Side-chain changes in a nanobody designed against an ATPase epsilon subunit

The target is the Na(+)-translocating ATPase subunit epsilon from Clostridia.

Target sequence: MKKYHLRITTPAGNIFDGDAVRLSVRGVMGDLAIMAGHIPFVTALEDGEIKIYLSDIEIKKITCSGGVLTVSKDMVQVLASTASYSQDV

Starting nanobody, numbered sequentially rather than by an antibody scheme: QLQLVESGGGLVQAGGSLRLSCTASGRTITMGWFRQGPGKEREFVALILRHGDSTYYADSVKGRFTISRDNAKNTLYLQMNSLKSEDTAVYYCAAGGVVTITPNYYKYWGKGTRVTVSS

The predicted pose of the binder on its target:
């Protein structure tokens, strides 16, 4: 699977800055996934959990509030008021 | 399940125009057009998002093709102008919750509609 650059940033700094194969989020337009070959767009995010896929089996879960997703040609960014890693169940 | 039905394909002379339609059985965030020419892999043509009407085009069709959607009818359109022989392909409607030009990530596909551009 092709990787792209993902950054998740809060006022306190970057909580994630690295490569991902998929980012799953709940946008105000509905649930969506960002994959390689992404195109520019911006959307507000619903508060809640986002999933960062480092591979098919390696997933990081982050709970965010006040989030905005910005996708550009070169990278994907989430800017959030708060963000923290979630525990796996 | 989401079903997609394309229509509007046909034979047209170079320089001509066609309008393709794709009716979806339900709502989707992303709808797009892909095409497969003879002996080629399926390639991206255009996509459109439900909110904000954000559109994106392959360089090879930019300025000639216009993608649009009618969210009330769950219908996707592709206006193809100034057609070239290189545009000859089966055109497929695709939909999903992904925002990508990569066809492999789309879950829902139509059966395709053939466009033949004669010189």
């Amino acid at each position: 699977m092709k990787k792209y650059h993902l950054r998740i940033t809060t006022p306190a700094g970057n909580i994630f800055d690295g490569d991902a194969v998929r980012l799953s989020v709940r946008g105000v337009m509905g649930d969506l996934a960002i994959m390689a070959g992404h195109i520019p767009f911006v959307t507000a995010l619903e508060d809640g959990e986002i999933k960062i896929y480092l591979s098919d089996i390696e997933i990081k879960k982050i709970t965010c509030s006040g989030g905005v997703l910005t996708v550009s040609k070169d990278m994907v960014q989430v800017l959030a008021s708060t963000a923290s890693y979630s525990q796996d169940v | 399940q989401l079903q997609l039905v394309e229509s509007g394909g046909g034979l047209v002379q170079a320089g001509g125009s066609l309008r393709l339609s794709c009716t979806a059985s339900g709502r989707t965030i992303t709808m797009g057009w892909f095409r497969q020419g003879p002996g080629k892999e399926r390639e991206f043509v255009a996509l459109i998002l439900r909110h904000g009407d954000s559109t994106y085009y392959a360089d090879s069709v930019k300025g000639r093709f216009t993608i649009s959607r009618d969210n009330a009818k769950n219908t996707l359109y592709l206006q193809m102008n100034s057609l070239k022989s290189e545009d000859t392909a089966v055109y497929y409607c695709a939909a999903g919750g992904v925002v990508t030009i990569t066809p492999n990530y789309y879950k829902y596909w139509g059966k395709g509609t053939r466009v033949t551009v004669s010189s």

All structures and effects on binding described here are computed, and none has been measured in an experiment.

The first variant applies T100A and Y105H to the starting nanobody, which serves as the baseline. Binder T100 hydrogen-bonds to the backbone of target A36, and binder Y105 rests against target M35. The pair makes predicted binding weaker. The variant cannot be placed on the target with confidence. Alanine lacks the hydroxyl of threonine, and histidine offers methionine a smaller, more polar ring, so either change could be responsible.

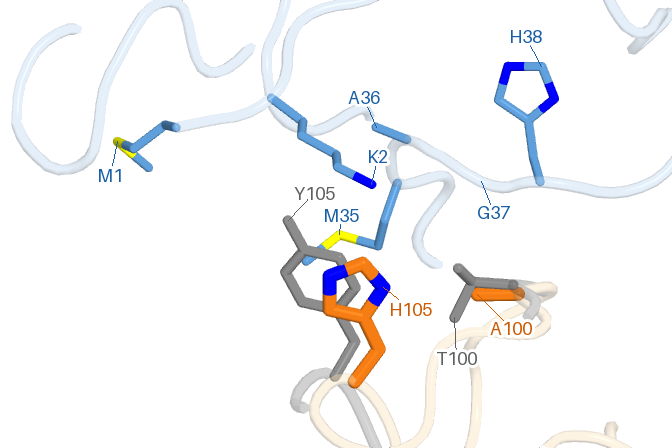
Binder changes T100A and Y105H near target M35, A36 and G37, with old side chains in gray, new ones in orange and target residues in blue. In every panel, a dashed line is a polar contact in that particular model; the text goes by what most predictions agree on, which may be fewer bonds.

The next variant combines V99I and Y105D. Binder V99 forms a backbone hydrogen bond with target A33 and packs against target I39 and F41, while binder Y105 touches target M35. This variant is predicted to bind more loosely than the baseline. No reliable bound structure emerges. Aspartate is plausibly a poor partner for methionine, and the extra carbon of isoleucine may not fit where valine sits.

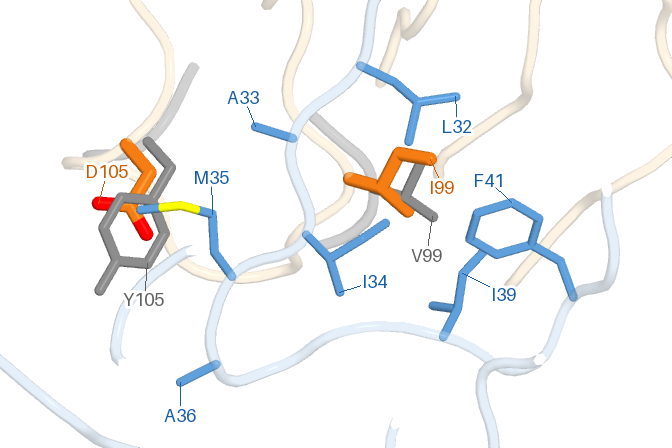
Binder changes V99I and Y105D with target A33, M35, I39 and F41.

I29V and R50G both shorten binder side chains. I29 lies against target M29, G30 and D31, and R50 only grazes target M29. Predicted binding stays about level, and the baseline is retained. Binder V29 touches target M29, G30 and L32, while G50 remains at the fringe of the interface. One light contact replaces another, and the arginine seems to contribute little in this design.

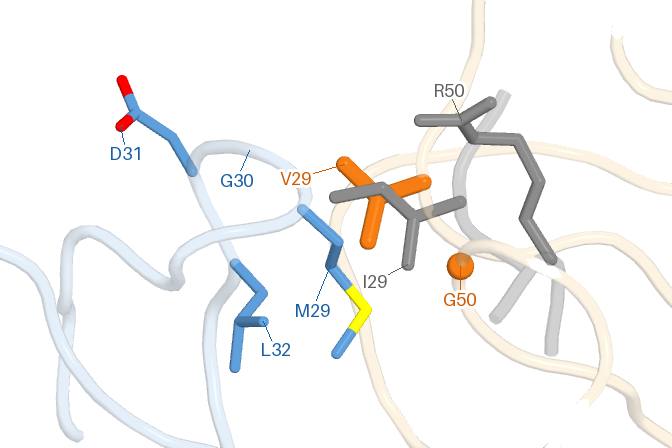
Binder changes I29V and R50G with target M29, G30, D31 and L32.

H51I is paired with V99I. Binder H51 touches target M29, and binder V99 meets target A33, I39 and F41. The changes are predicted to weaken binding. The modelled complex is too uncertain to assign contacts. V99I is common to this variant and an earlier weaker one, which casts suspicion on it without isolating it.

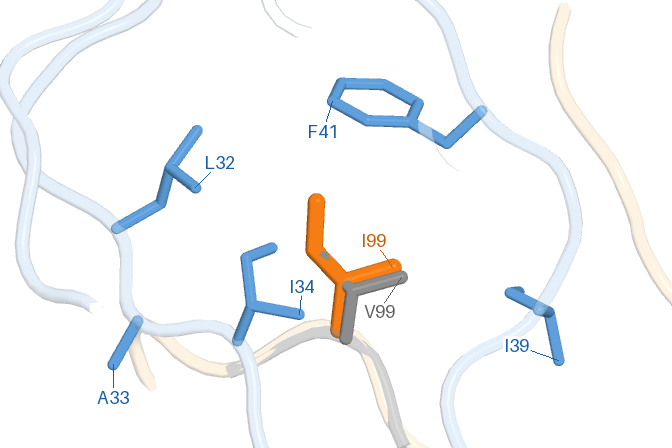
Binder change V99I with target A33, I34, I39 and F41.

I29R and V99W enlarge two binder side chains, the first beside target M29, G30 and D31, the second against target I39 and F41. The variant is modelled as a weaker binder than the baseline. It finds no convincing position on the target. An indole may be too bulky to let the binder backbone approach target A33, although an effect of the arginine cannot be excluded.

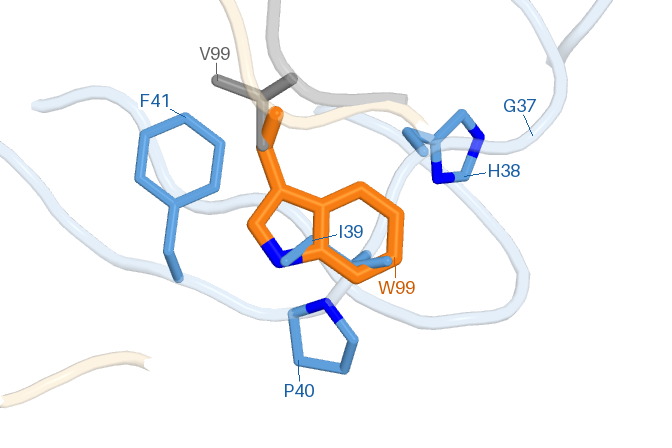
Binder change V99W, with the variant laid onto the earlier design's pose, near target H38, I39, P40 and F41.

G97I and V99S alter the two binder residues whose backbones hydrogen-bond to the target strand at A33. Together they make computed binding weaker. The new contacts cannot be read with confidence. Serine gives up the nonpolar surface that valine presents to target I39 and F41, and a branched hydrophobic residue at binder position 97 may sit poorly near target D31.

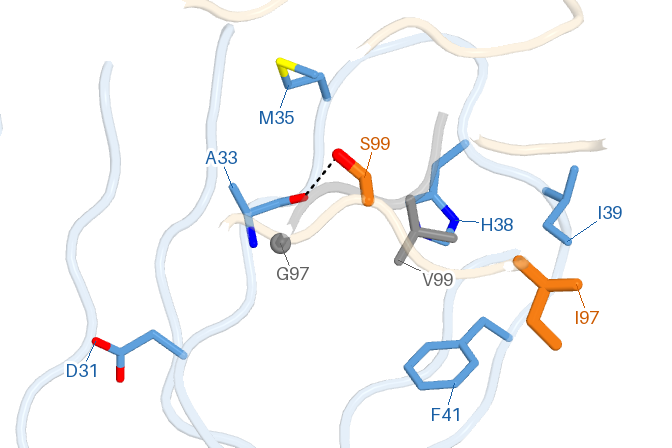
Binder changes G97I and V99S with target D31, A33, I39 and F41.

H51I is next combined with G97D. Binder H51 leans on target M29, and binder G97 pairs with the backbone of target A33. This variant is predicted to bind more tightly and becomes the baseline, carrying both changes forward. Binder I51 touches target T43 as well as M29, D97 keeps the backbone bond, and binder I29 loses its contact with target D31. Broader packing by isoleucine may explain the gain, but the two changes are not separated. The result also suggests that V99I was the liability when it accompanied H51I.

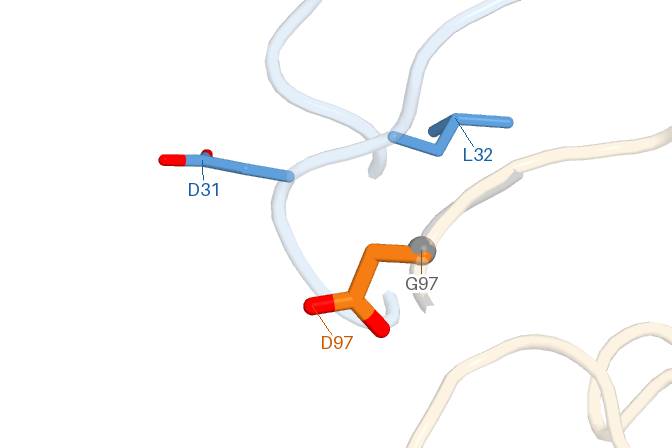
Binder change G97D with target D31 and L32.

R50G and T100I are made on this new baseline, where binder R50 rests on target M29 and binder T100 hydrogen-bonds to the backbone of target A36. Predicted binding drops sharply. No dependable complex is obtained. Because R50G was tolerated earlier alongside I29V, the likelier cause is T100I, which, like T100A, removes a hydroxyl suited to the exposed backbone of the target loop.

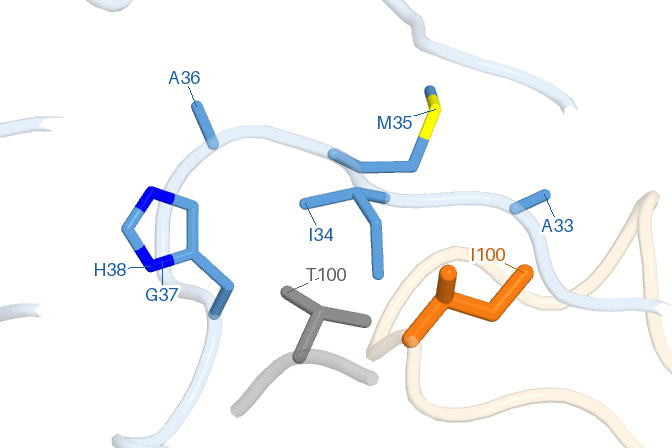
Binder change T100I with target M35, A36, G37 and H38.

Another variant carries Y56H and I101F. Binder Y56 lies against target I39 and P40 and hydrogen-bonds to the P40 backbone, while binder I101 touches target G37 and pairs with its backbone. The changes are predicted to weaken binding greatly. The binding geometry is left unresolved. Histidine may be too short to reproduce the tyrosine contacts, and phenylalanine may crowd the loop at target G37.

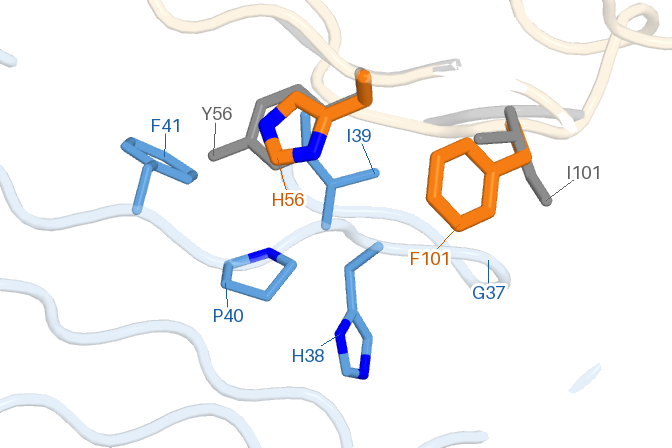
Binder changes Y56H and I101F with target G37, H38, I39 and P40.

I51L and D97P replace the binder isoleucine that touches target M29 and T43 and the aspartate that pairs with target A33. The variant is a weaker predicted binder than the baseline. Binder L51 keeps both contacts and adds target F41, P97 retains a backbone bond to A33, and binder I29 loses target L32. These contacts do not clearly explain the decline, though proline may restrict the binder loop unfavorably.

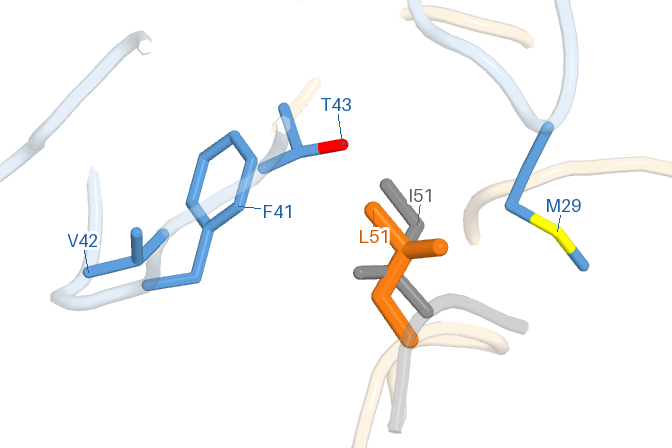
Binder change I51L with target M29, F41, V42 and T43.

R50W is combined with D97N. Binder R50 contacts target M29, and binder D97 bonds through its backbone to target A33. The pair makes modelled binding weaker. Both new residues preserve those interactions, and the only loss is the contact between binder I29 and target G30. The cause is not evident from the contacts, and could lie in the added bulk or the removed charges.

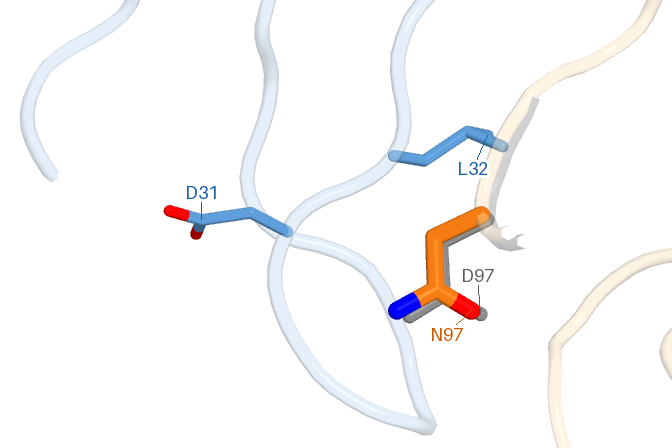
Binder change D97N with target D31 and L32.

I51D and V99Y replace two aliphatic binder residues. I51 sits against target M29 and T43, while V99 pairs with target A33 and, in this baseline, touches target I34, I39 and F41. The variant is expected to bind far more loosely. Its placement on the target is uncertain. A carboxylate is probably costly to bury beside methionine, and tyrosine may overfill the space that valine occupies.

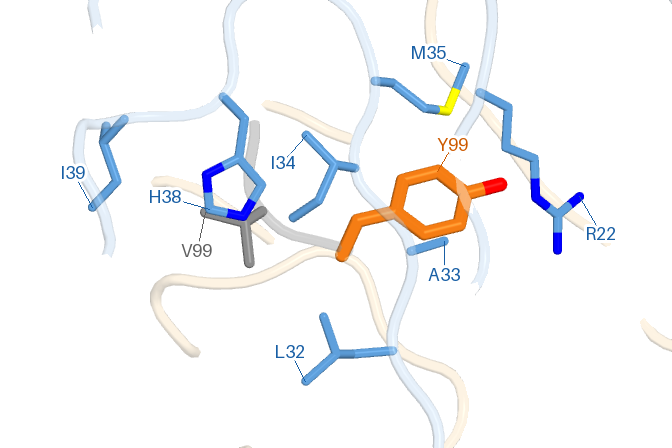
Binder change V99Y with target A33, I34, M35 and I39.

I29W is paired with N104E. Binder I29 touches target M29, G30 and L32, whereas binder N104 makes no consistent contact. Predicted binding rises, and both changes enter the baseline. Binder W29 spreads over target G27, M29 and L32 and hydrogen-bonds to the backbone of target G30 and D31, although binder V99 loses its bond to target A33 and its contact with I34. The added packing and polar contacts may outweigh those losses. Binder E104 has no steady partner on the target, but an indirect contribution remains possible.

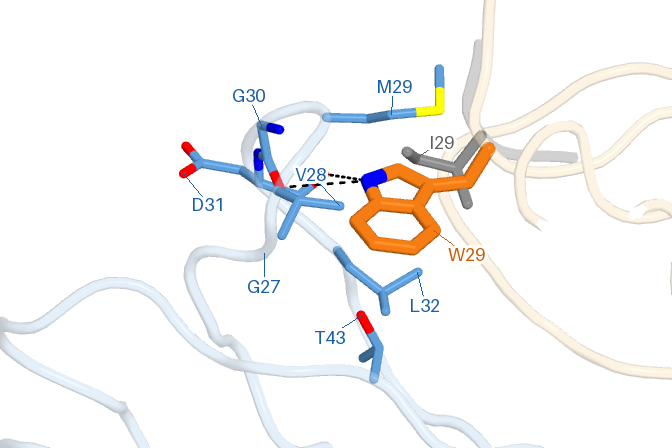
Binder change I29W with target G27, M29, G30, D31 and L32.

W29S and T102Y follow. Binder W29 covers the target segment from G27 to L32, and binder T102 hydrogen-bonds to the backbone of target A36. The changes are predicted to strengthen binding, and this variant becomes the baseline. Binder S29 keeps only a hydrogen bond to the backbone of target D31, while Y102 lies against target K2, A36 and G37. Elsewhere, binder L49, I51 and V98 gain contacts with target I39, T43 and M35, respectively, while binder V99 loses target I39 and binder T100 loses a bond to target G37. A broad ring over the target loop may more than repay the lost tryptophan packing, or the small serine may let the interface settle more closely.

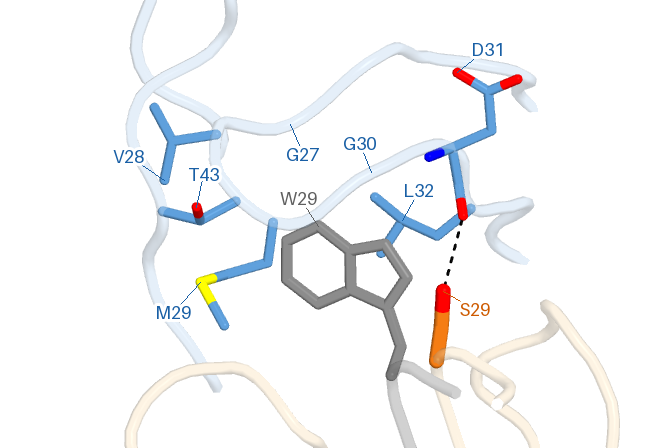
Binder change W29S with target G27, M29, G30, D31 and L32.

V99I is now combined with Y102D. In this baseline, binder V99 pairs with the backbone of target A33 and M35 and touches target I34 and F41, while binder Y102 covers target K2, A36 and G37. The variant is computed to be a far weaker binder. Binder D102 forms a salt bridge with target K2 but gives up the packing. Binder I99 loses the bond to target M35 and trades target F41 for I39, and binder I51 loses target T43. A charge pair apparently cannot make up for these combined losses.

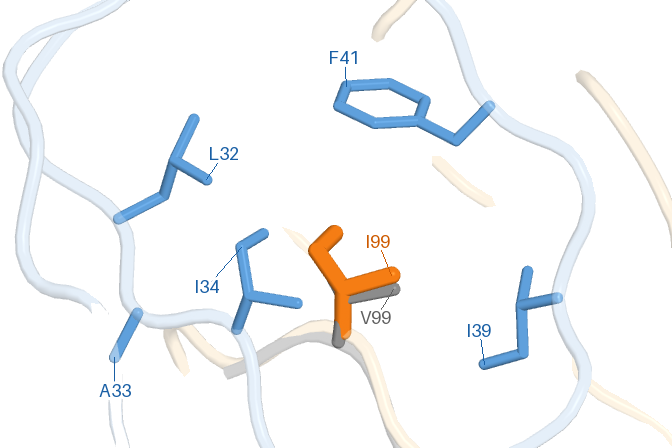
Binder change V99I with target L32, A33, I34, I39 and F41.

S29L and Y102K replace the binder serine that bonds to the backbone of target D31 and the tyrosine that lies on target K2, A36 and G37. They make predicted binding much weaker. Binder L29 touches target L32 without the hydrogen bond, and K102 keeps target G37 but brings its positive charge close to target K2. Binder V99 regains target I39 but loses its bond to M35, and binder I51 loses target T43. Charge repulsion and the missing ring are plausible causes, though the leucine may contribute.

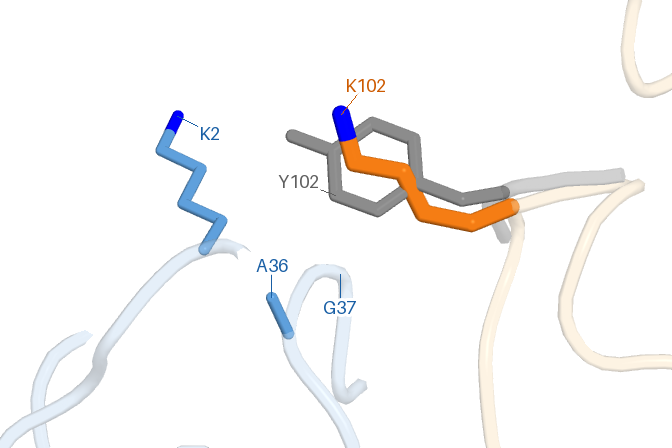
Binder change Y102K with target K2, A36 and G37.

The best design overall is the baseline established by W29S and T102Y. It differs from the starting nanobody by I29S, H51I, G97D, T102Y and N104E, is predicted to bind far more strongly, and has a confidently modelled interface.

Final sequence: QLQLVESGGGLVQAGGSLRLSCTASGRTSTMGWFRQGPGKEREFVALILRIGDSTYYADSVKGRFTISRDNAKNTLYLQMNSLKSEDTAVYYCAAGDVVTIYPEYYKYWGKGTRVTVSS

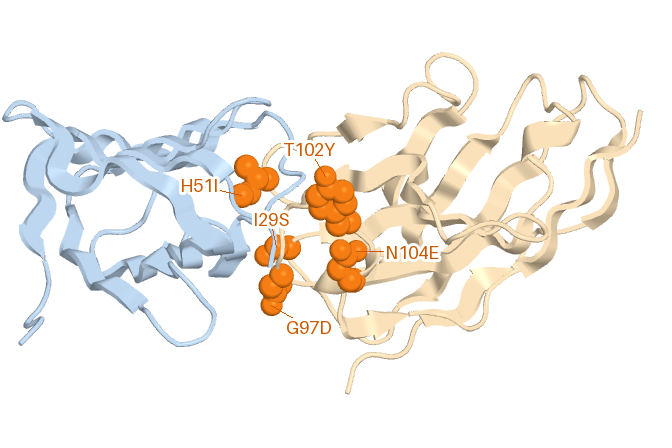
The whole final complex, with the target in pale blue, the binder in pale orange and side chains that differ from the start as orange spheres.

The predictions favor a binder whose loop at positions 97 to 101 runs along the target strand at A33 and the loop that follows, pairing backbone to backbone with target A33, M35 and G37. Because changes always come in pairs, preferences at single positions are inferences. The most consistent is for valine at binder position 99, against target I34 and F41, since every variant with isoleucine, serine, tyrosine or tryptophan there fares worse. Threonine is favored at binder position 100, where it can bond to the backbone of target A36, and isoleucine at 101. Aspartate is favored at 97, for reasons the contacts do not reveal.

Around this loop, the predictions favor nonpolar and aromatic cover: binder L47, L49 and Y56 over target I39, P40 and F41, binder I51 against target M29, F41 and T43, binder V98 and Y105 on target M35, and binder Y102 across target K2, A36 and G37. Binder position 29 accepts very different sizes, and both residues carried forward there, tryptophan and then serine, hydrogen-bond to the backbone of target D31. The predictions argue against resizing binder V99, removing the hydroxyl of T100, replacing Y56 or Y105 with smaller polar residues, and placing a charge at binder position 51 or 102, even one that can form a salt bridge.